User: The target is a bacterial SbsA Ig-like domain-containing protein. Where does my 63-residue helical minibinder sit on it?

Target: MPQREVGRAVRASSCAADDPVRVLYLDPMDGATGVFRDALVVASLSHALDAASVTAEAFAVEDEEGTVPGRTVLSPDGRCVVWRAERLLAPGTAHRVTVAGLRDVRGRTVAPHRSRFVPCDLTYRDVFD

Starting binder: QSRLEKILSEYKAYEELGESFLQILKSQGIDISEEEFWEKYDYLFKNKGFTISQAFNAILKSQ

The two are predicted to dock like this:
């Protein structure tokens, strides 16, 4: 029997409904180095998001050449956005994550959030194959 | 903004994000049990020192 309990259903315990809607956690974290070129960008939200607001404009990654093409997936509970690049991230150069214009299910705008990271020369394939 | 508070914040995010990740995998038709997901996710984060996103990415790429 695994030690984990089925039904981890606690989701709203950290933020009251009327608290500001914000990004609680972003990975890679601001200032991260050693990020793999095929890394994901993952954000945890304080409130459930309106899926229609999760657009390429609202969750963007830029490098020195401009917007990195990518796709987002919103978790069914609406509280997690996963961004994946459509190409390998450029190594050794600053990438900027901008989260702005997301809305929760009540129509409230998520407070803007920005962070930066620098990918290294490695991918998951290079390290874990 | 103590070192301890940052660690506790990450551990809380780890738990909450793990639940979201499992739901993403299920919604994408990836056939992994809740038990198997949490065993792998816990091992990668707690034992191998992966970040939250790295742990999820490793599981995703192994499917």
């Amino acid at each position: 029997m695994p030690q984990r309990e089925v039904g981890r259903a606690v989701r709203a315990s950290s933020c009251a409904a009327d608290d500001p809607v914000r990004v609680l956690y972003l990975d890679p974290m601001d200032g991260a180095t050693g990020v793999f070129r095929d890394a994901l960008v993952v954000a945890s939200l304080s409130h459930a998001l309106d899926a229609a607001s999760v657009t390429a404009e609202a969750f963007a990654v830029e490098d020195e050449e401009g917007t990195v093409p990518g796709r987002t997936v919103l978790s069914p509970d609406g509280r997690c956005v996963v961004w994946r690049a459509e190409r390998l991230l450029a190594p050794g150069t600053a990438h900027r994550v901008t989260v702005a214009g997301l809305r929760d299910v009540r129509g409230r705008t998520v407070a803007p959030h920005r962070s930066r990271f620098v990918p290294c020369d490695l991918t998951y394939r290079d390290v874990f194959d | 903004q103590s070192r301890l508070e940052k660690i506790l914040s990450e551990y809380k995010a780890y738990e909450e994000l793990g639940e979201s990740f499992l739901q993403i995998l299920k919604s994408q038709g990836i056939d992994i049990s809740e038990e198997e997901f949490w065993e792998k996710y816990d091992y990668l984060f707690k034992n191998k020192g992966f970040t939250i996103s790295q742990a999820f990415n490793a599981i995703l790429k192994s499917q």

Reply: Binder helices 1 and 3 lie against the target strands carrying Tyr25, Asp27, Val42 and Cys80, the neighbouring loops, and a helix bearing Tyr124 and Phe128. Every structure and outcome here is computed, and none is measured.

User: Does mutating the binder with Ser53Ala/Ala58Leu leave binding unchanged?

Reply: No, predicted binding goes up, making this candidate the baseline. In helix 3, Ala53 gives up serine's side-chain hydrogen bond to target Asp27 but keeps the backbone one. Leu58 extends beyond target Tyr124 to Phe128. That added nonpolar contact may outweigh the lost bonds, which include binder Gln54's to Tyr124.

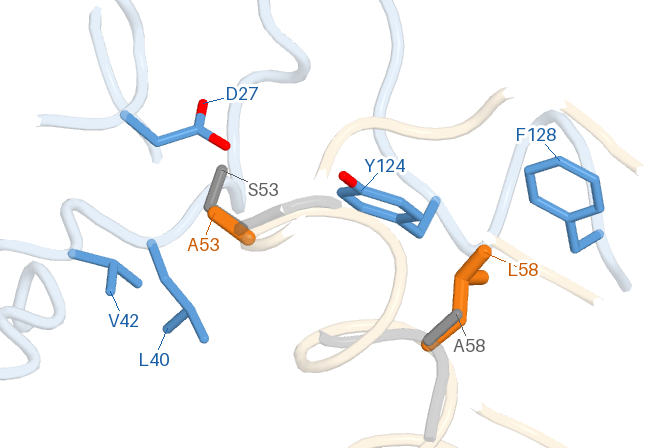
Ser53Ala/Ala58Leu near target Asp27, Tyr124 and Phe128, with old side chains gray, new ones orange and target residues blue. Here and below, any dashes link polar atoms that lie close in one sampled model; some don't hold up in repeat predictions, and the text doesn't count them.

User: Is Gln54Asp/Leu58Met something I'd regret ordering?

Reply: Probably; predicted binding gets far worse, with no reliable placement. Both original residues rest against target Tyr124, and a short, charged aspartate may suit that ring poorly.

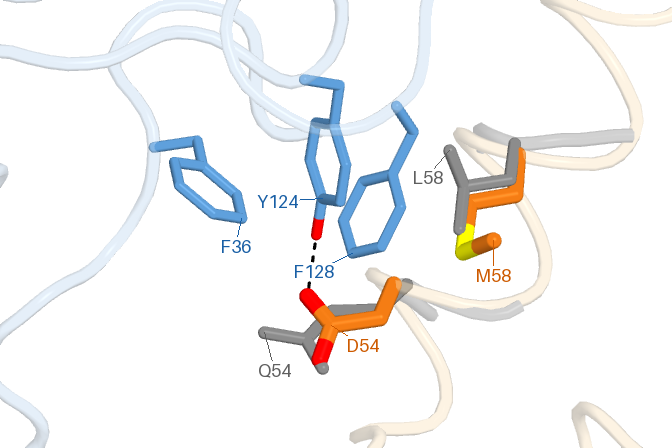
Gln54Asp/Leu58Met near target Phe36, Tyr124 and Phe128.

User: Would Leu8Tyr/Glu15Asn/Leu17Lys bind weaker than the baseline, or stronger?

Reply: Much weaker, the prediction says, and the docking becomes uncertain. Binder Leu8 and Glu15 contribute little contact, whereas Leu17 in helix 1 nestles among target Tyr25, Val42, Ser44 and Cys80. Burying a charge there is the likeliest problem.

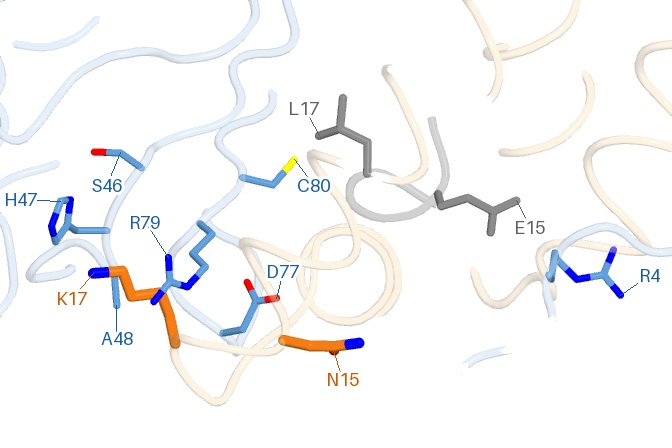
Glu15Asn/Leu17Lys laid onto the baseline pose, near target Arg4, Asp77 and Cys80.

User: Does Leu8Lys/Leu60Ala leave affinity intact?

Reply: No, predicted affinity drops sharply. The contacts hardly explain it: position 8 stays off the target, and Ala60 loses only a graze with target Leu40. These leucines may support the binder's own fold.

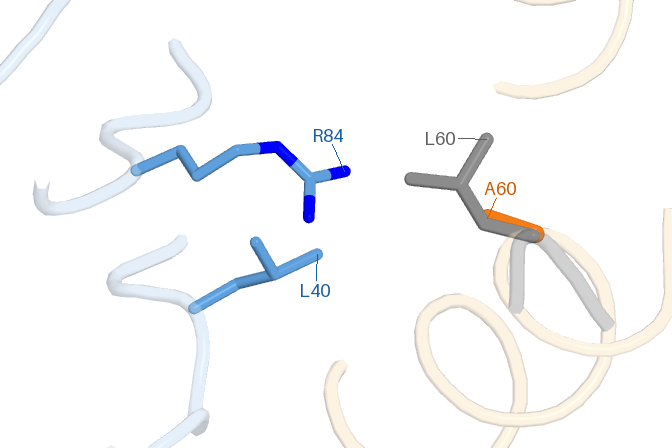
Leu60Ala near target Leu40 and Arg84.

User: Does Lys12Arg/Glu39Gly/Asn57Asp leave binding unchanged?

Reply: No, modelled binding goes down. Binder positions 12 and 39 make no lasting contact. Asp57 trades a hydrogen bond to target Asp38's backbone for a salt bridge with target Arg84. Placing an acid near Asp38 could offset that gain, and glycine may loosen helix 2.

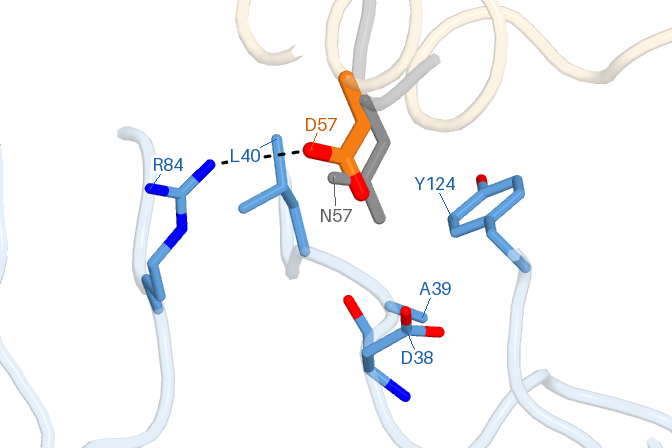
Asn57Asp near target Asp38, Leu40 and Arg84.

User: Would I regret ordering Glu15Tyr/Lys61Val?

Reply: Probably; predicted binding gets worse. Tyr15 picks up target Pro2, but Val61, near the end of helix 3, keeps only target Tyr124 and loses the salt bridge to Asp38. Valine may be too short to span both.

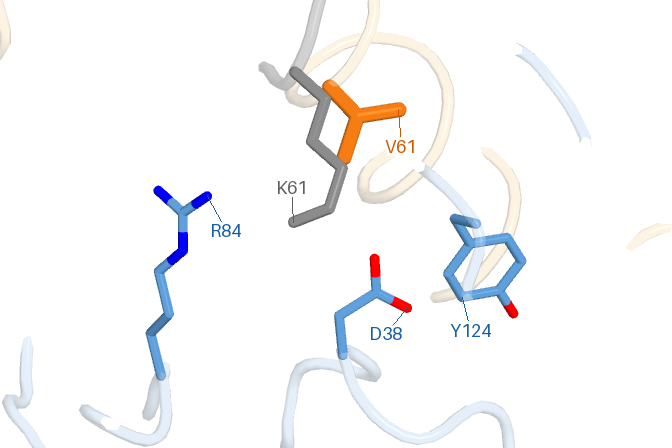
Lys61Val near target Asp38, Arg84 and Tyr124.

User: Would Ser27Arg/Asn57Trp/Lys61Ala bind weaker or stronger?

Reply: Much weaker, by prediction, with no dependable pose. Binder Ser27 only brushes target Pro76. Tryptophan may crowd the space between target Leu40 and Tyr124, while alanine cannot keep lysine's salt bridge.

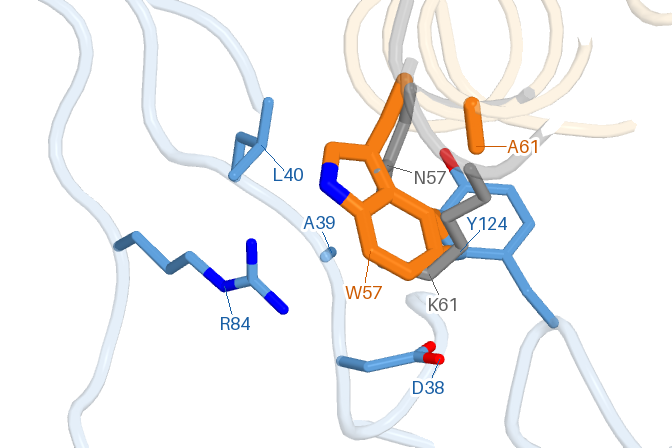
Asn57Trp/Lys61Ala near target Asp38, Leu40 and Tyr124.

User: Does Leu17Met/Lys46Val/Gln54Met leave affinity intact?

Reply: Yes, computed affinity is about the same, so the baseline stays. Met17 keeps most of leucine's contacts, exchanging target Cys80 for Ala43. Met54 adds target Phe36 to Tyr124, and Val46 loses a hydrogen bond to target Gln3. Both methionine sites appear to tolerate flexible nonpolar chains.

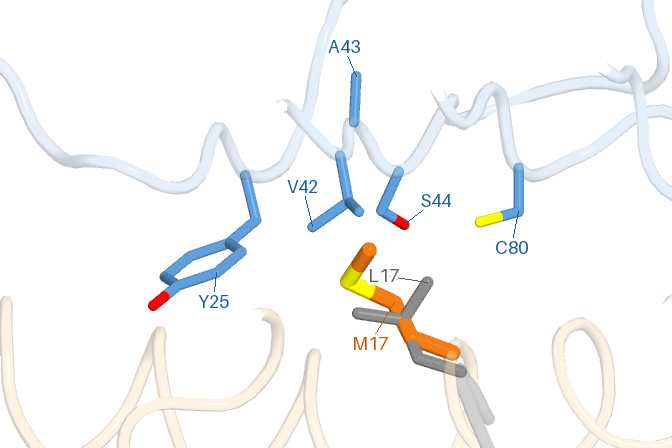
Leu17Met near target Tyr25, Val42, Ala43 and Ser44.

User: Does Phe21Lys/Ala53Ser/Gln54Glu leave binding unchanged?

Reply: No, predicted binding falls steeply and the pose is unreliable. Ser53 is already present in the starting design, so suspicion falls on the new charges: lysine where binder Phe21 meets target Val42 and Cys80, and glutamate beside target Tyr124.

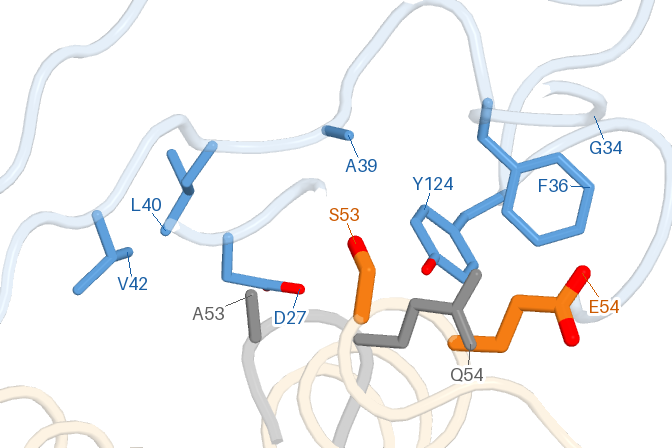
Ala53Ser/Gln54Glu near target Asp27, Val42 and Tyr124.

User: Is Gln28Arg/Phe50Thr an order I'd regret?

Reply: Probably; modelled binding is far worse, without a convincing placement. Binder Gln28 just grazes target Val73, while Phe50, in the loop before helix 3, leans on target Phe128. Losing that aromatic pairing is a plausible cause.

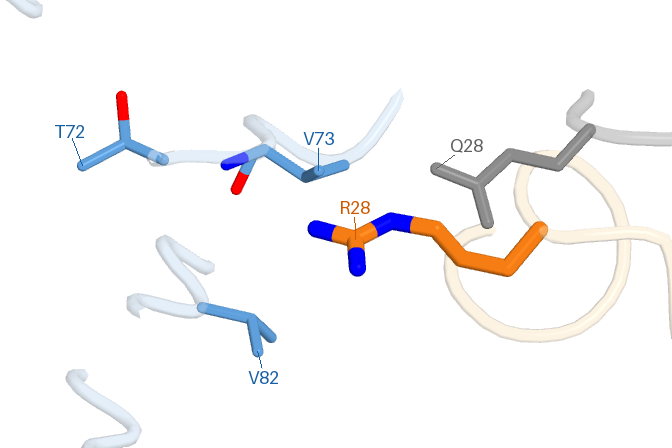
Gln28Arg laid onto the baseline pose, near target Thr72, Val73 and Val82.

User: Would Ser20Val/Gln23Tyr/Leu60Asn bind weaker or stronger?

Reply: Much weaker is the prediction, and no trustworthy pose emerges. Binder Ser20 and Gln23 both hydrogen-bond to target Asp77. Valine cannot replace serine's hydroxyl, tyrosine may be too bulky for that loop, and Asn60 removes a possibly structural leucine.

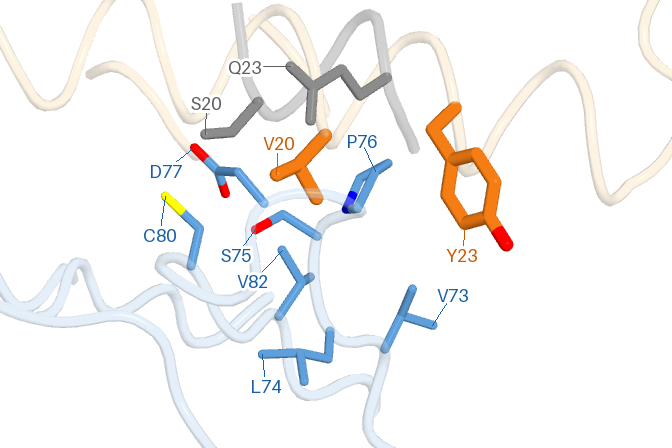
Ser20Val/Gln23Tyr near target Pro76, Asp77 and Cys80.

User: Does Lys12Val/Ala13Leu/Gln23Trp leave affinity intact?

Reply: No, predicted affinity drops a long way, and the binder shifts. Val12 reaches target Val10, Leu13 leaves target Tyr25 for Arg11 and Leu24, and Trp23 keeps only target Pro76. Binder Ser20 and Gln23's hydrogen bonds to target Asp77 disappear, so the new contacts seem a poor exchange.

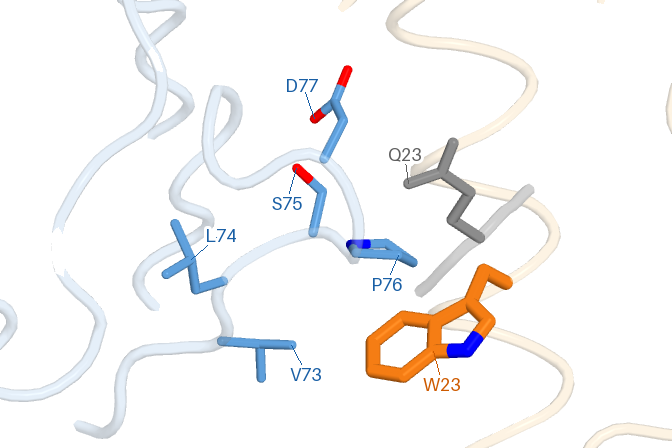
Gln23Trp near target Ser75, Pro76 and Asp77.

User: Does Phe21Val/Asn57Lys/Lys61Ile leave binding unchanged?

Reply: No, computed binding goes down. Val21 no longer reaches target Val42 or Cys80. Lys57 preserves the hydrogen bond to target Asp38's backbone, but Ile61 loses its salt bridge to that residue while adding target Arg125. Either loss could matter.

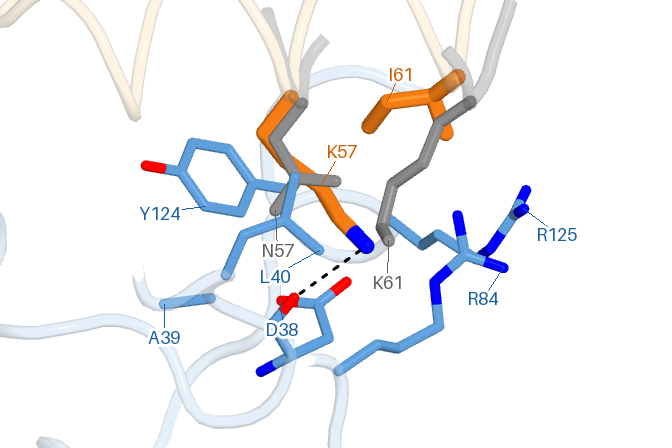
Asn57Lys/Lys61Ile near target Asp38, Tyr124 and Arg125.

User: Would I regret ordering Ala13Ile/Ser27Gln/Asn57Ala?

Reply: No, it improves predicted binding and becomes the baseline. Ile13 offers target Tyr25 a larger nonpolar surface, and Gln27 lightly brushes target Val73, Leu74 and Pro76. Ala57 still fits against target Leu40 and Tyr124, so asparagine's hydrogen bond appears dispensable. No single mutation can be credited.

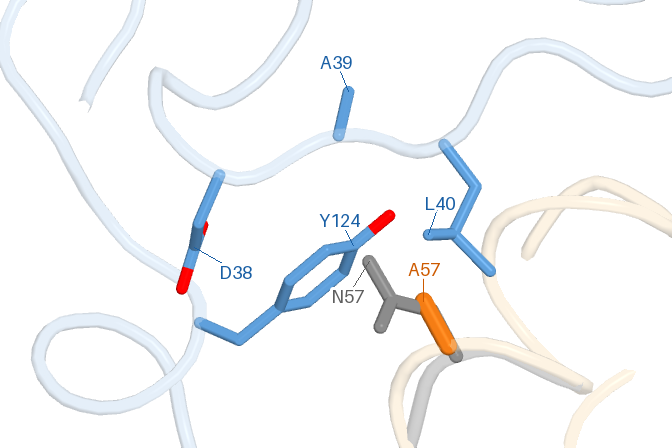
Asn57Ala near target Asp38, Leu40 and Tyr124.

User: Would Tyr41Met/Lys61Tyr bind weaker than that baseline, or stronger?

Reply: Stronger, by prediction, so both mutations carry forward. Position 41 in helix 2 stays off the target. Tyr61 replaces the salt bridge with a hydrogen bond to target Asp38's backbone and lies against Arg84, Tyr124 and Arg125. That reach may explain the gain, although binder Lys6 also gains a salt bridge to target Asp27, and binder Phe21 loses target Val42 and Cys80.

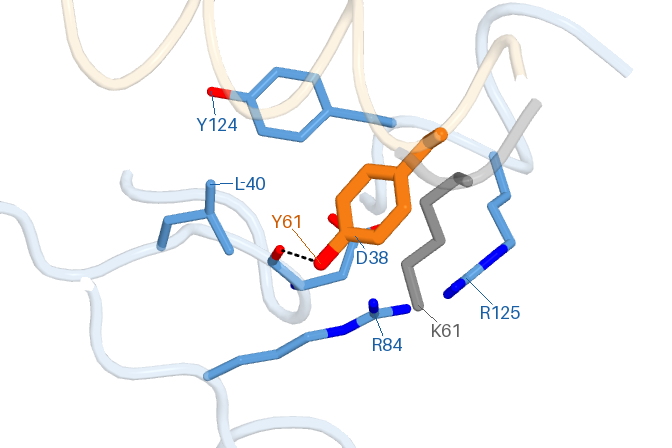
Lys61Tyr near target Asp38, Arg84, Tyr124 and Arg125.

User: Does Glu10Leu/Ala53Val leave affinity intact?

Reply: No, predicted affinity drops sharply. Leu10 loses glutamate's hydrogen bond to target Tyr25. Val53 adds target Leu40 but loses its backbone hydrogen bond to Tyr25, and binder Lys6's salt bridge goes too. Valine's branching may prevent a close approach.

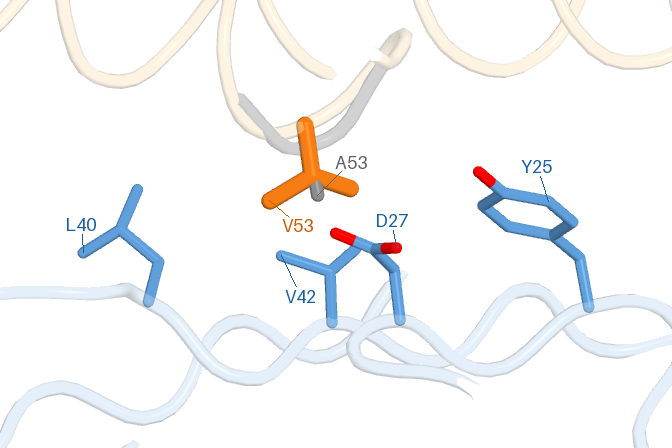
Ala53Val near target Tyr25, Asp27, Leu40 and Val42.

User: Which design comes out best?

Reply: The one carrying Ala13Ile/Ser27Gln/Tyr41Met/Ser53Ala/Asn57Ala/Ala58Leu/Lys61Tyr. It is predicted to bind far better than the start, with a confidently modelled interface.

Final binder: QSRLEKILSEYKIYEELGESFLQILKQQGIDISEEEFWEKMDYLFKNKGFTIAQAFALILYSQ

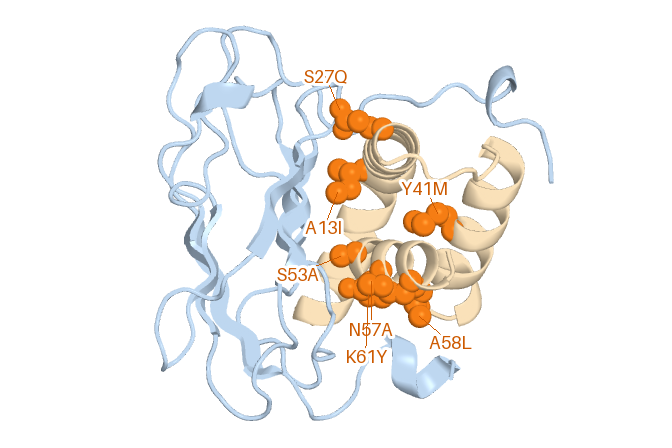
The final complex, with the target pale blue, the binder pale orange and side chains differing from the start as orange spheres.

User: What does this target want from a binder?

Reply: The predictions favor a nonpolar centre with well-placed polar partners, though mutations tested together leave individual roles inferred. On binder helix 1, that means isoleucine at 13, leucine or methionine at 17 and phenylalanine at 21, covering target Tyr25, Val42, Cys80 and Val82. Binder Glu10 and Ser20 supply hydrogen bonds to target Tyr25 and Asp77.

Along binder helix 3 and the loop before it, they favor small alanines at 53 and 57, an uncharged residue at 54, and Phe50 and Leu58 toward target Phe128. A tyrosine at 61 spans target Asp38 and Tyr124.

They disfavor charges at binder positions 17, 21 and 54, added bulk at 23, 53 and 57, small or branched aliphatic residues at 61, and replacing Leu8 or Leu60, however little those leucines touch the target.